The target is a bacterial polyphosphate glucokinase, an enzyme that uses polyphosphate to phosphorylate glucose. The sequence shown may cover only one domain.

Target sequence: MEVLGIDIGGSGMKAAIVDLKTGEFIGKRKRFKTPQPATPEAMMKTVVKLQKHFDWSGSIGCGFPAAIIDGTVKTASNIDKSWIEKPLANMIRKATGCATRVMNDVDVAGLAEMRFGAGKDHGGTVLILALGTGIGSALFHNQQLMPNTELGHIQFKGDIAEAYAANSIRENEDLSWEVWGKRLNQYLVEVHKLFWPDLIILGGGVSKKFKKYEKYIDSRLNVIPAELKNHAGIVGAACQFL

The binder is a helical minibinder of 73 residues.

Starting sequence: MSERFEEKMERFERLAKKAPQSEELRDELRRAFRELLRESLNVKEPAKYFRRMLSILSEFRKKEKKKKKKKKR

Structure prediction before any mutation:
Amino acid sequence: MEVLGIDIGGSGMKAAIVDLKTGEFIGKRKRFKTPQPATPEAMMKTVVKLQKHFDWSGSIGCGFPAAIIDGTVKTASNIDKSWIEKPLANMIRKATGCATRVMNDVDVAGLAEMRFGAGKDHGGTVLILALGTGIGSALFHNQQLMPNTELGHIQFKGDIAEAYAANSIRENEDLSWEVWGKRLNQYLVEVHKLFWPDLIILGGGVSKKFKKYEKYIDSRLNVIPAELKNHAGIVGAACQFL
Amino acid sequence: MSERFEEKMERFERLAKKAPQSEELRDELRRAFRELLRESLNVKEPAKYFRRMLSILSEFRKKEKKKKKKKKR
């Protein structure tokens, strides 16, 4: 079964055809910049451009940077606020004529990791943390997703946790790997003490640099980097049809 | 099934209030959390119940931190 996976982000909208049996791309990925301002109308035009690029009439799976309930956008942190309460799944179906499923962007990346990556065959409580502009989370138990968890928003160090430990904080404050790695460790220890995940998988671009900060993370925490890297969002978006 | 789930949530909350008192109660809290997490995947709007469980555990963490400060004094 083949599905067009679309990974919608704040800076880019990426798509590829995914073979659901293997989790591999069929052909090459295509990326367009996310329109600015990122309004529903502008972004739907980009979705149609992606569909036409692939000459696609099959199913579409989409990851979106917001909480999603019944195909409807519920939050807007890093996208235009006009998205709130928009029926994204139905909008894509109407614009493309394709059967469509949508989910939070970190949740879909988690689906990919649990199916084809670092979480494959893991039966326990697995937490995926996407470390980027903020901290996104995907929570799984016995391979089943608990959607829309938002663990970057828990209170920590006098503010929400992502204000302390997100990768954007490392970049904006020009923190060394040591200083930031120790901050990240404090957050991971708090999460582990809070609800005892069996495995923590670190995602986002900074996971490619795991070797640079790994030694500052408590070795008793079961923390590993994501395996699918920048493909997880597209693959996971498609995995909604499994 | 949701009535049984709510009863388990209430017991979990009572257990969390007692857990700072002993290591045995902390272990029971951990096990109860894992049972509730597994079962919450079968209820309507499971993230709502997950947030409720986190709120309960946050209160447990506050009580643990208070005990840690008292020991340091």
């Amino acid at each position: 079964m083949e599905v067009l996976g679309i990974d919608i982000g704040g800076s880019g909208m990426k798509a590829a055809i995914v073979d659901l049996k293997t989790g591999e791309f069929i052909g090459k990925r295509k990326r367009f910049k996310t329109p600015q301002p990122a309004t529903p109308e502008a972004m739907m035009k980009t979705v149609v451009k992606l569909q036409k690029h692939f000459d696609w009439s099959g199913s579409i799976g989409c990851g979106f940077p917001a909480a999603i309930i019944d195909g409807t956008v519920k939050t807007a942190s890093n996208i235009d606020k006009s998205w709130i309460e928009k029926p994204l799944a139905n909008m894509i179906r109407k614009a493309t004529g394709c059967a469509t499923r949508v989910m939070n962007d970190v949740d879909v990346a988690g689906l990919a990791e649990m199916r084809f990556g670092a979480g494959k065959d893991h039966g326990g409580t697995v937490l995926i943390l996407a470390l980027g502009t903020g901290i996104g989370s995907a929570l799984f138990h016995n391979q089943q997703l608990m959607p829309n968890t938002e663990l970057g928003h828990i209170q920590f160090k006098g503010d929400i946790a992502e204000a302390y430990a997100a990768n954007s904080i490392r970049e904006n404050e020009d923190l060394s790997w040591e200083v930031w790695g120790k901050r990240l460790n404090q957050y991971l220890v708090e999460v582990h003490k809070l609800f005892w995940p069996d495995l923590i998988i670190l995602g986002g671009g900074v996971s490619k640099k795991f070797k640079k900060y790994e030694k500052y993370i408590d070795s008793r925490l079961n923390v590993i980097p994501a395996e699918l890297k920048n493909h997880a969002g597209i693959v996971g978006a498609a995995c909604q049809f499994l | 099934m949701s009535e049984r789930f709510e009863e388990k949530m209430e017991r979990f909350e009572r257990l969390a209030k007692k857990a700072p008192q002993s290591e045995e109660l902390r272990d029971e809290l951990r096990r109860a959390f894992r049972e509730l997490l597994r079962e919450s995947l079968n209820v309507k709007e499971p993230a709502k119940y997950f947030r409720r469980m986190l709120s309960i555990l946050s209160e447990f963490r506050k009580k643990e931190k208070k005990k840690k400060k008292k020991k340091k004094r």

The site combines target strand residues such as Leu139 and His141, a loop from Gln144 to Thr149, and a helix ending at Phe195, followed by loop residues Trp196 and Asp198. All structures and binding effects described here are computed, and none has been measured. Each trial is compared with the parent sequence, meaning the best design so far. The starting design cannot be placed on the target with confidence.

## Trial 1: Positions 33 and 38

What does F33Y/R38G, in the binder's second helix, do to the starting design?

Prediction: The pair is strongly advantageous, and it becomes the parent sequence. Tyr33 rests against the target's Phe195 and Trp196, a natural setting for an aromatic ring, while Gly38 only grazes the target's His141. Removing a long, charged arginine may help the helix approach, but with simultaneous mutations and no reliable earlier pose, neither can take the credit.

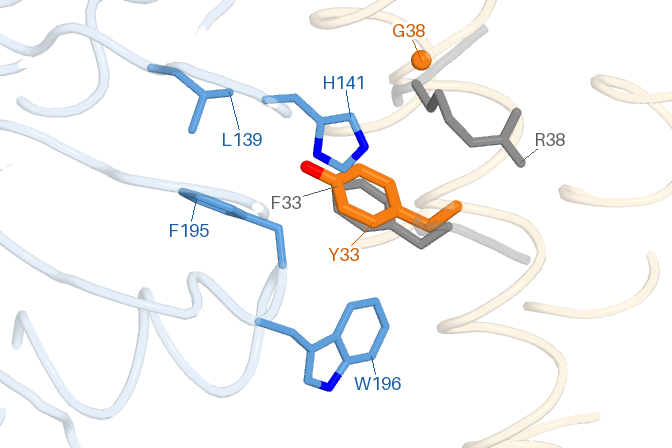
F33Y/R38G near target Leu139, His141, Phe195 and Trp196, with old side chains in gray, new ones in orange and target residues in blue. Each close-up shows one of several predicted models, with close polar atoms joined by dashes; some don't hold up in repeat predictions, and the text doesn't count them.

## Trial 2: Position 57

How does the binder respond to L57F in its third helix?

Prediction: This mutation is severely damaging. Leu57 nestles against the target's Leu194, Phe195 and Trp196, whereas phenylalanine keeps Leu194 and Trp196 but loses Phe195. Both side chains are hydrophobic, so the difficulty is probably one of shape.

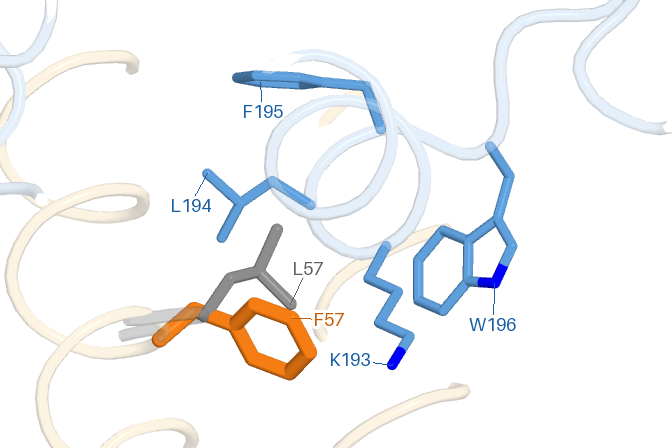
L57F beside target Lys193, Leu194, Phe195 and Trp196.

## Trial 3: Position 45

What happens with E45F, in the loop between the binder's second and third helices?

Prediction: The change is highly damaging. Glu45 only brushes the target's Ile69, yet with phenylalanine the binder has no dependable pose. So faint a contact does not explain the result.

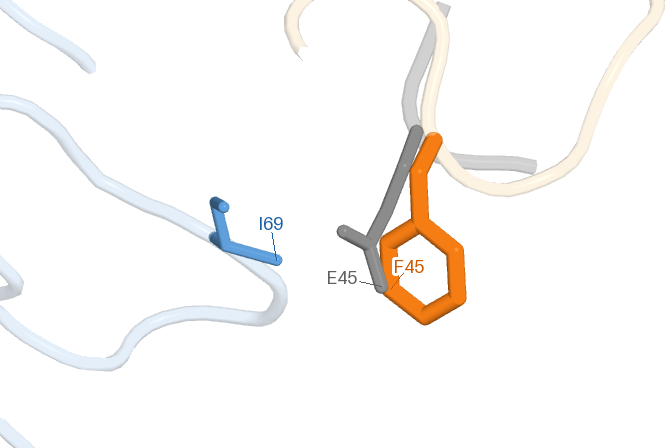
E45F near target Ile69.

## Trial 4: Position 34

R34K exchanges one positive side chain for another in the second helix. What is the effect?

Prediction: Lysine is advantageous and is carried forward. Arg34 forms a salt bridge with the target's Asp198. Lys34 keeps it, adds hydrogen bonds to the target's Thr125 and the backbone of Trp196, and lies against His141 and Trp196. Its compact amino group seems to fit among these partners better than arginine's broad, flat tip.

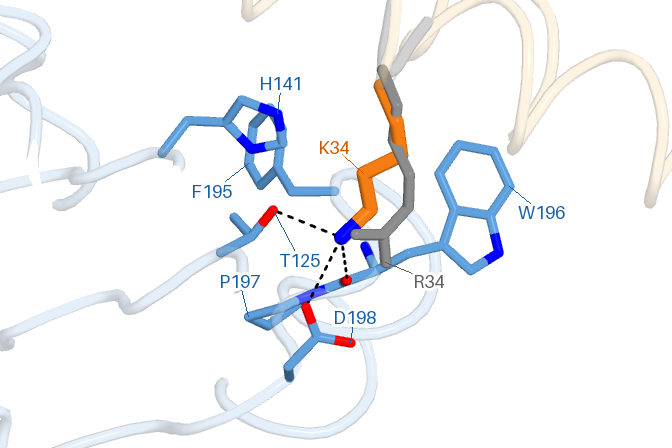
R34K among target Thr125, His141, Trp196 and Asp198.

## Trial 5: Positions 37 and 58

How does L37M/S58A, with a mutation in each of the second and third helices, fare?

Prediction: Together they are very damaging, and the binder can no longer be placed reliably. In the parent sequence, Leu37 leans on the target's His141 and Ser58 hardly reaches the target's Leu194. Flexible methionine may pack less well than branched leucine, though the alanine could also be responsible.

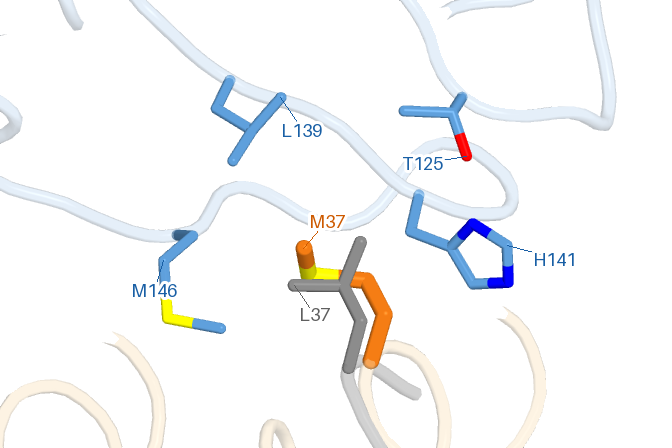
L37M near target Thr125, Leu139, His141 and Met146.

## Trial 6: Positions 30 and 33

What follows from R30Y/Y33I, about one turn apart on the second helix?

Prediction: The combination is strongly damaging. Position 30 still meets the target's Trp196, and Ile33 meets Phe195 and Trp196 as tyrosine does. However, the binder's Leu57 loses touch with Trp196. The packing around this tryptophan may be disturbed, by either mutation or both.

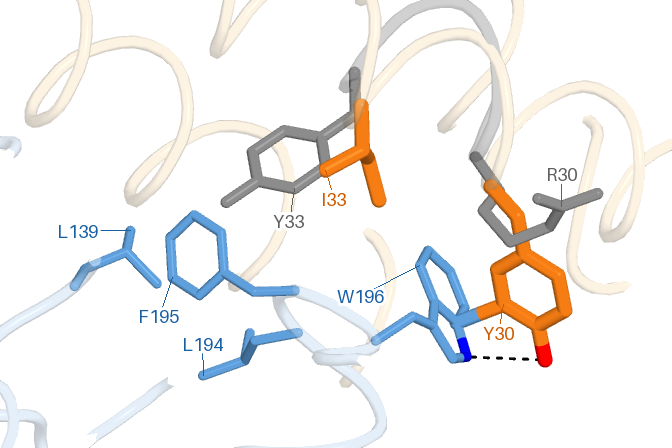
R30Y/Y33I beside target Leu139, Leu194, Phe195 and Trp196.

## Trial 7: Positions 42 and 50

Consider N42Y/F50L, at the end of the second helix and within the third. What changes?

Prediction: This pair is severely damaging and leaves the pose uncertain. Asn42 makes only a glancing contact with the target's Gln144, but Phe50 sits in a largely hydrophobic pocket formed by the target's Leu139, Met146, Thr149, Leu151 and Phe195. Leucine may be too small to fill it, although the tyrosine's effect cannot be separated out.

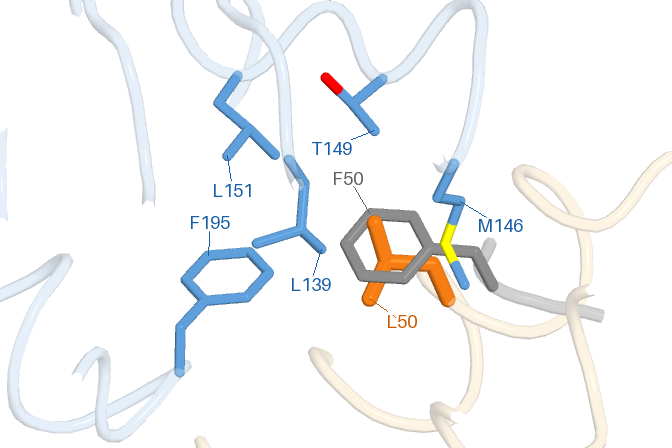
F50L among target Leu139, Met146, Thr149, Leu151 and Phe195.

## Trial 8: Positions 50 and 61

How does F50L/R61Y, entirely within the third helix, compare with the parent sequence?

Prediction: It is highly damaging. Leu50 falls short of the target's Thr149 and Leu151. Tyr61 hydrogen-bonds to the target's Trp196 and the backbone of Lys193, but gives up arginine's salt bridge with Glu190. The binder's Lys65 also loses its bridge to Glu190, Pro46 leaves the target's Pro147, and Leu54 trades the target's Ile154 for Leu194. Changes this widespread suggest that the helix shifts.

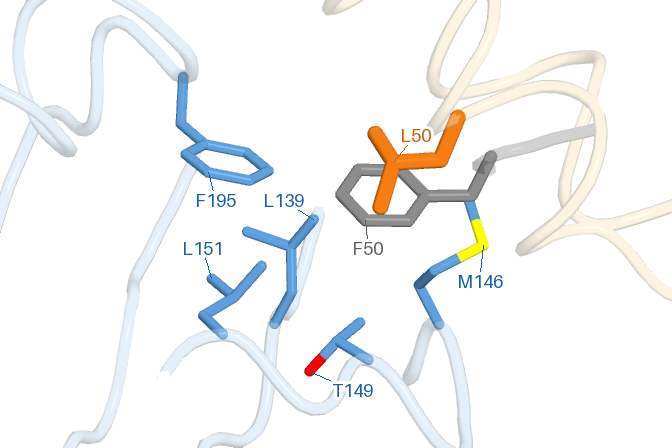
F50L with target Leu139, Met146, Thr149, Leu151 and Phe195.

## Trial 9: Positions 30 and 50

What comes of R30H/F50W, which puts histidine in the second helix and a larger ring in the third?

Prediction: These mutations are very damaging. His30 stays against the target's Trp196, but Trp50 touches only the target's Leu145 and Met146, missing most of the pocket. The binder's Pro46 and Leu54 also part from the target's Pro147 and Ile154. Tryptophan appears too bulky to sit where phenylalanine does, though histidine may contribute to the loss.

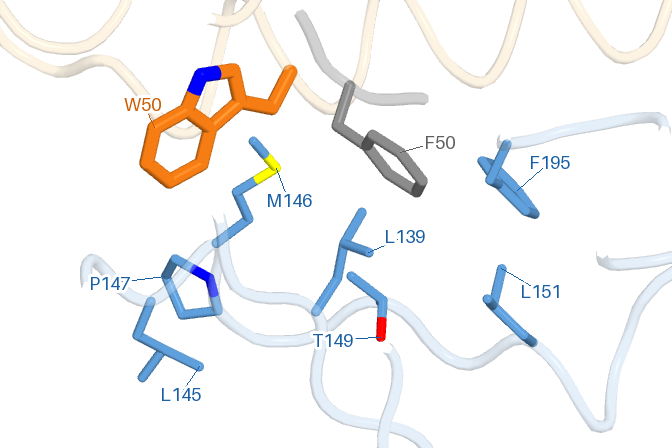
R30H/F50W at position 50, near target Leu139, Leu145, Met146, Leu151 and Phe195.

## Trial 10: Positions 43 and 47

V43E/A47Q alters the connecting loop and the start of the third helix. How does the binder respond?

Prediction: The pair is advantageous, and both mutations join the parent sequence. Ala47 scarcely reaches the target's Met146 and Pro147, while the longer Gln47 settles against Ile69 and Pro147. Position 43 has no lasting target contact either way, and glutamate may simply suit the solvent better than valine. The added packing is a plausible source of the gain, but is not tested alone.

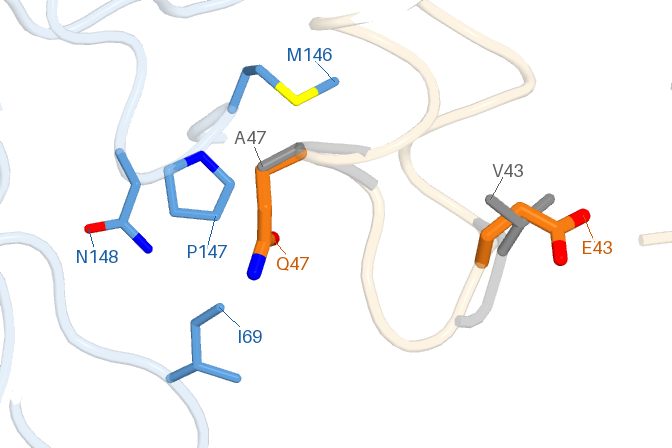
V43E/A47Q near target Ile69, Met146, Pro147 and Asn148.

## Trial 11: Positions 26 and 50

What does R26N/F50L, spanning the second and third helices, do to this parent sequence?

Prediction: The result is strongly damaging. Position 26 skims the target's Trp196 before and after, while Leu50 retains only Met146 and Phe195 of the pocket. The binder's Tyr33 gains a hydrogen bond to the backbone of Phe195, but Pro46, Leu54 and Leu57 each lose a packing partner. An underfilled pocket would fit all the F50L trials, though each includes another mutation.

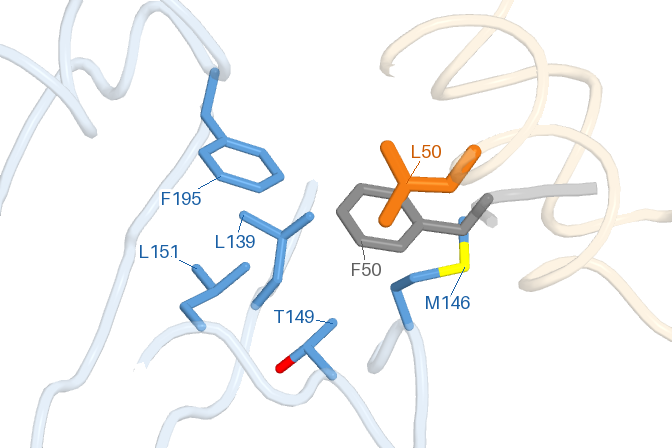
F50L beside target Leu139, Met146, Thr149, Leu151 and Phe195.

## Trial 12: Positions 30 and 57

What is the effect of R30F/L57I, an aromatic ring in the second helix and an isomer of leucine in the third?

Prediction: The combination is severely damaging. Phe30 maintains contact with the target's Trp196, but Ile57 holds only Leu194, losing Phe195 and Trp196. The binder's Gln47, Leu54 and Lys65 lose contacts too. Isoleucine branches nearer the backbone and may lack the necessary reach. This agrees with the importance of shape suggested by L57F, without clearing Phe30.

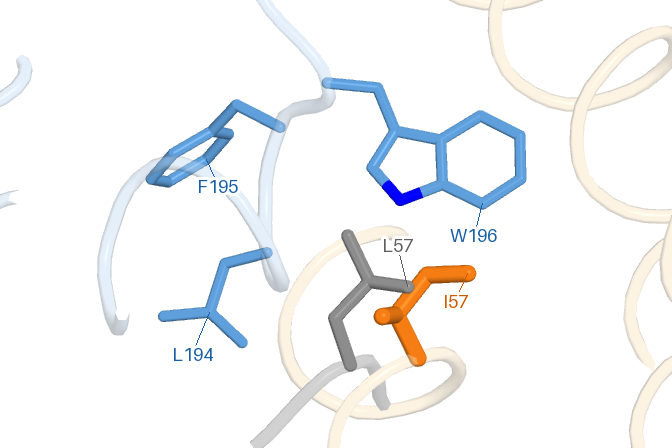
R30F/L57I at position 57, with target Leu194, Phe195 and Trp196.

## Trial 13: Positions 26 and 54

How does R26P/L54A, with proline in the second helix and alanine in the third, fare?

Prediction: The pair is tolerated, with about the same outcome as the parent sequence, and is not carried forward. Pro26, like arginine, only grazes the target's Trp196. Ala54 loses the target's Ile154 but keeps Phe195, and the binder's Arg61 gains packing against Glu190. The Ile154 contact therefore looks dispensable, unless the other changes compensate.

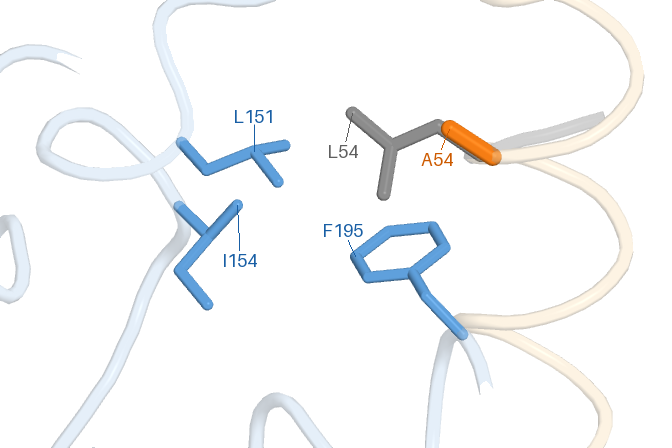
R26P/L54A at position 54, near target Leu151, Ile154 and Phe195.

## Trial 14: Positions 34 and 61

K34T/R61S replaces a long, positive side chain in each contacting helix with a short, polar one. What happens?

Prediction: The exchange is damaging. Thr34 merely brushes the target's His141, giving up lysine's hydrogen bonds and its salt bridge with Asp198. Ser61 hydrogen-bonds to the target's Glu190, but lacks arginine's salt bridge and its packing on Lys193 and Leu194. Length and charge probably matter, though each position's share is unknown.

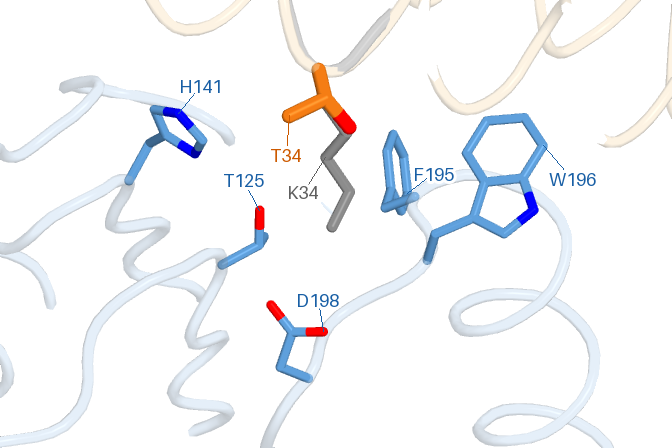
K34T/R61S at position 34, with target Thr125, His141, Trp196 and Asp198.

## Trial 15: Position 26

What does R26V do on its own in the second helix?

Prediction: Valine is highly damaging, and no trustworthy pose remains. Arg26 has only a fleeting contact with the target's Trp196, and proline is tolerated here alongside L54A. Neither the contacts nor a simple need for charge or helix stability explains the result.

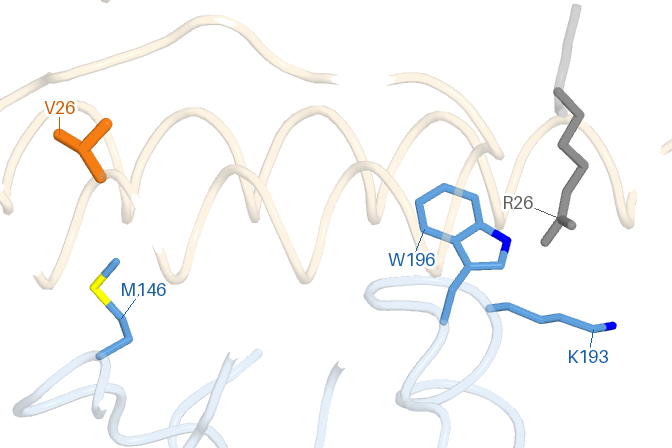
R26V laid onto the parent sequence's pose, with target Met146, Lys193 and Trp196.

## What the predictions favor

The best design comes from trial 10 and carries F33Y/R34K/R38G/V43E/A47Q. It has a confidently modelled interface and is predicted to be strongly advantageous relative to the start.

Final sequence: MSERFEEKMERFERLAKKAPQSEELRDELRRAYKELLGESLNEKEPQKYFRRMLSILSEFRKKEKKKKKKKKR

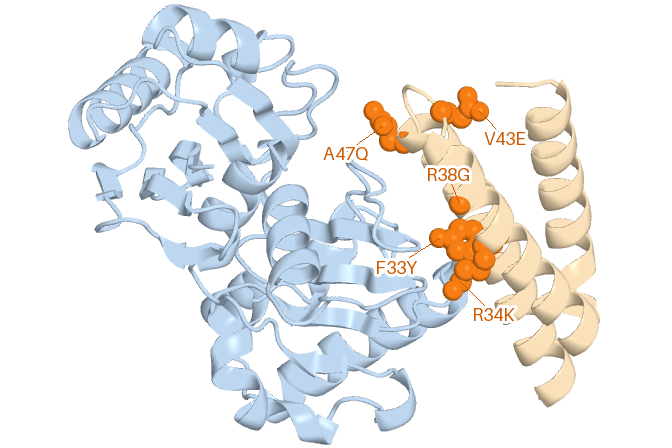
The whole final complex, with the target in pale blue, the binder in pale orange and side chains that differ from the start as orange spheres.

The predictions favor a closely fitted hydrophobic core. The binder's Phe50 occupies the pocket between the target's Leu139, Met146, Thr149, Leu151 and Phe195. Its Leu57 and aromatic Tyr33 cover the target's Phe195 and Trp196, with Leu29 and Arg30 also against Trp196. The binder's Leu37, Leu41 and Pro46 extend the packing across the target's strands and loop.

Around this core, long polar side chains are favored: Lys34 toward the target's Asp198 and Thr125, Arg61 and Lys65 toward Glu190, and Gln47 against Ile69 and Pro147. Binder position 54 appears to have room for variation.

The predictions argue against resizing Phe50, reshaping Leu57, or shortening Lys34 and Arg61 together. Rings at position 30 also appear only in unfavorable designs, though always with another mutation. Even the margins call for care, since E45F and R26V each undo the modelled pose from positions that hardly contact the target.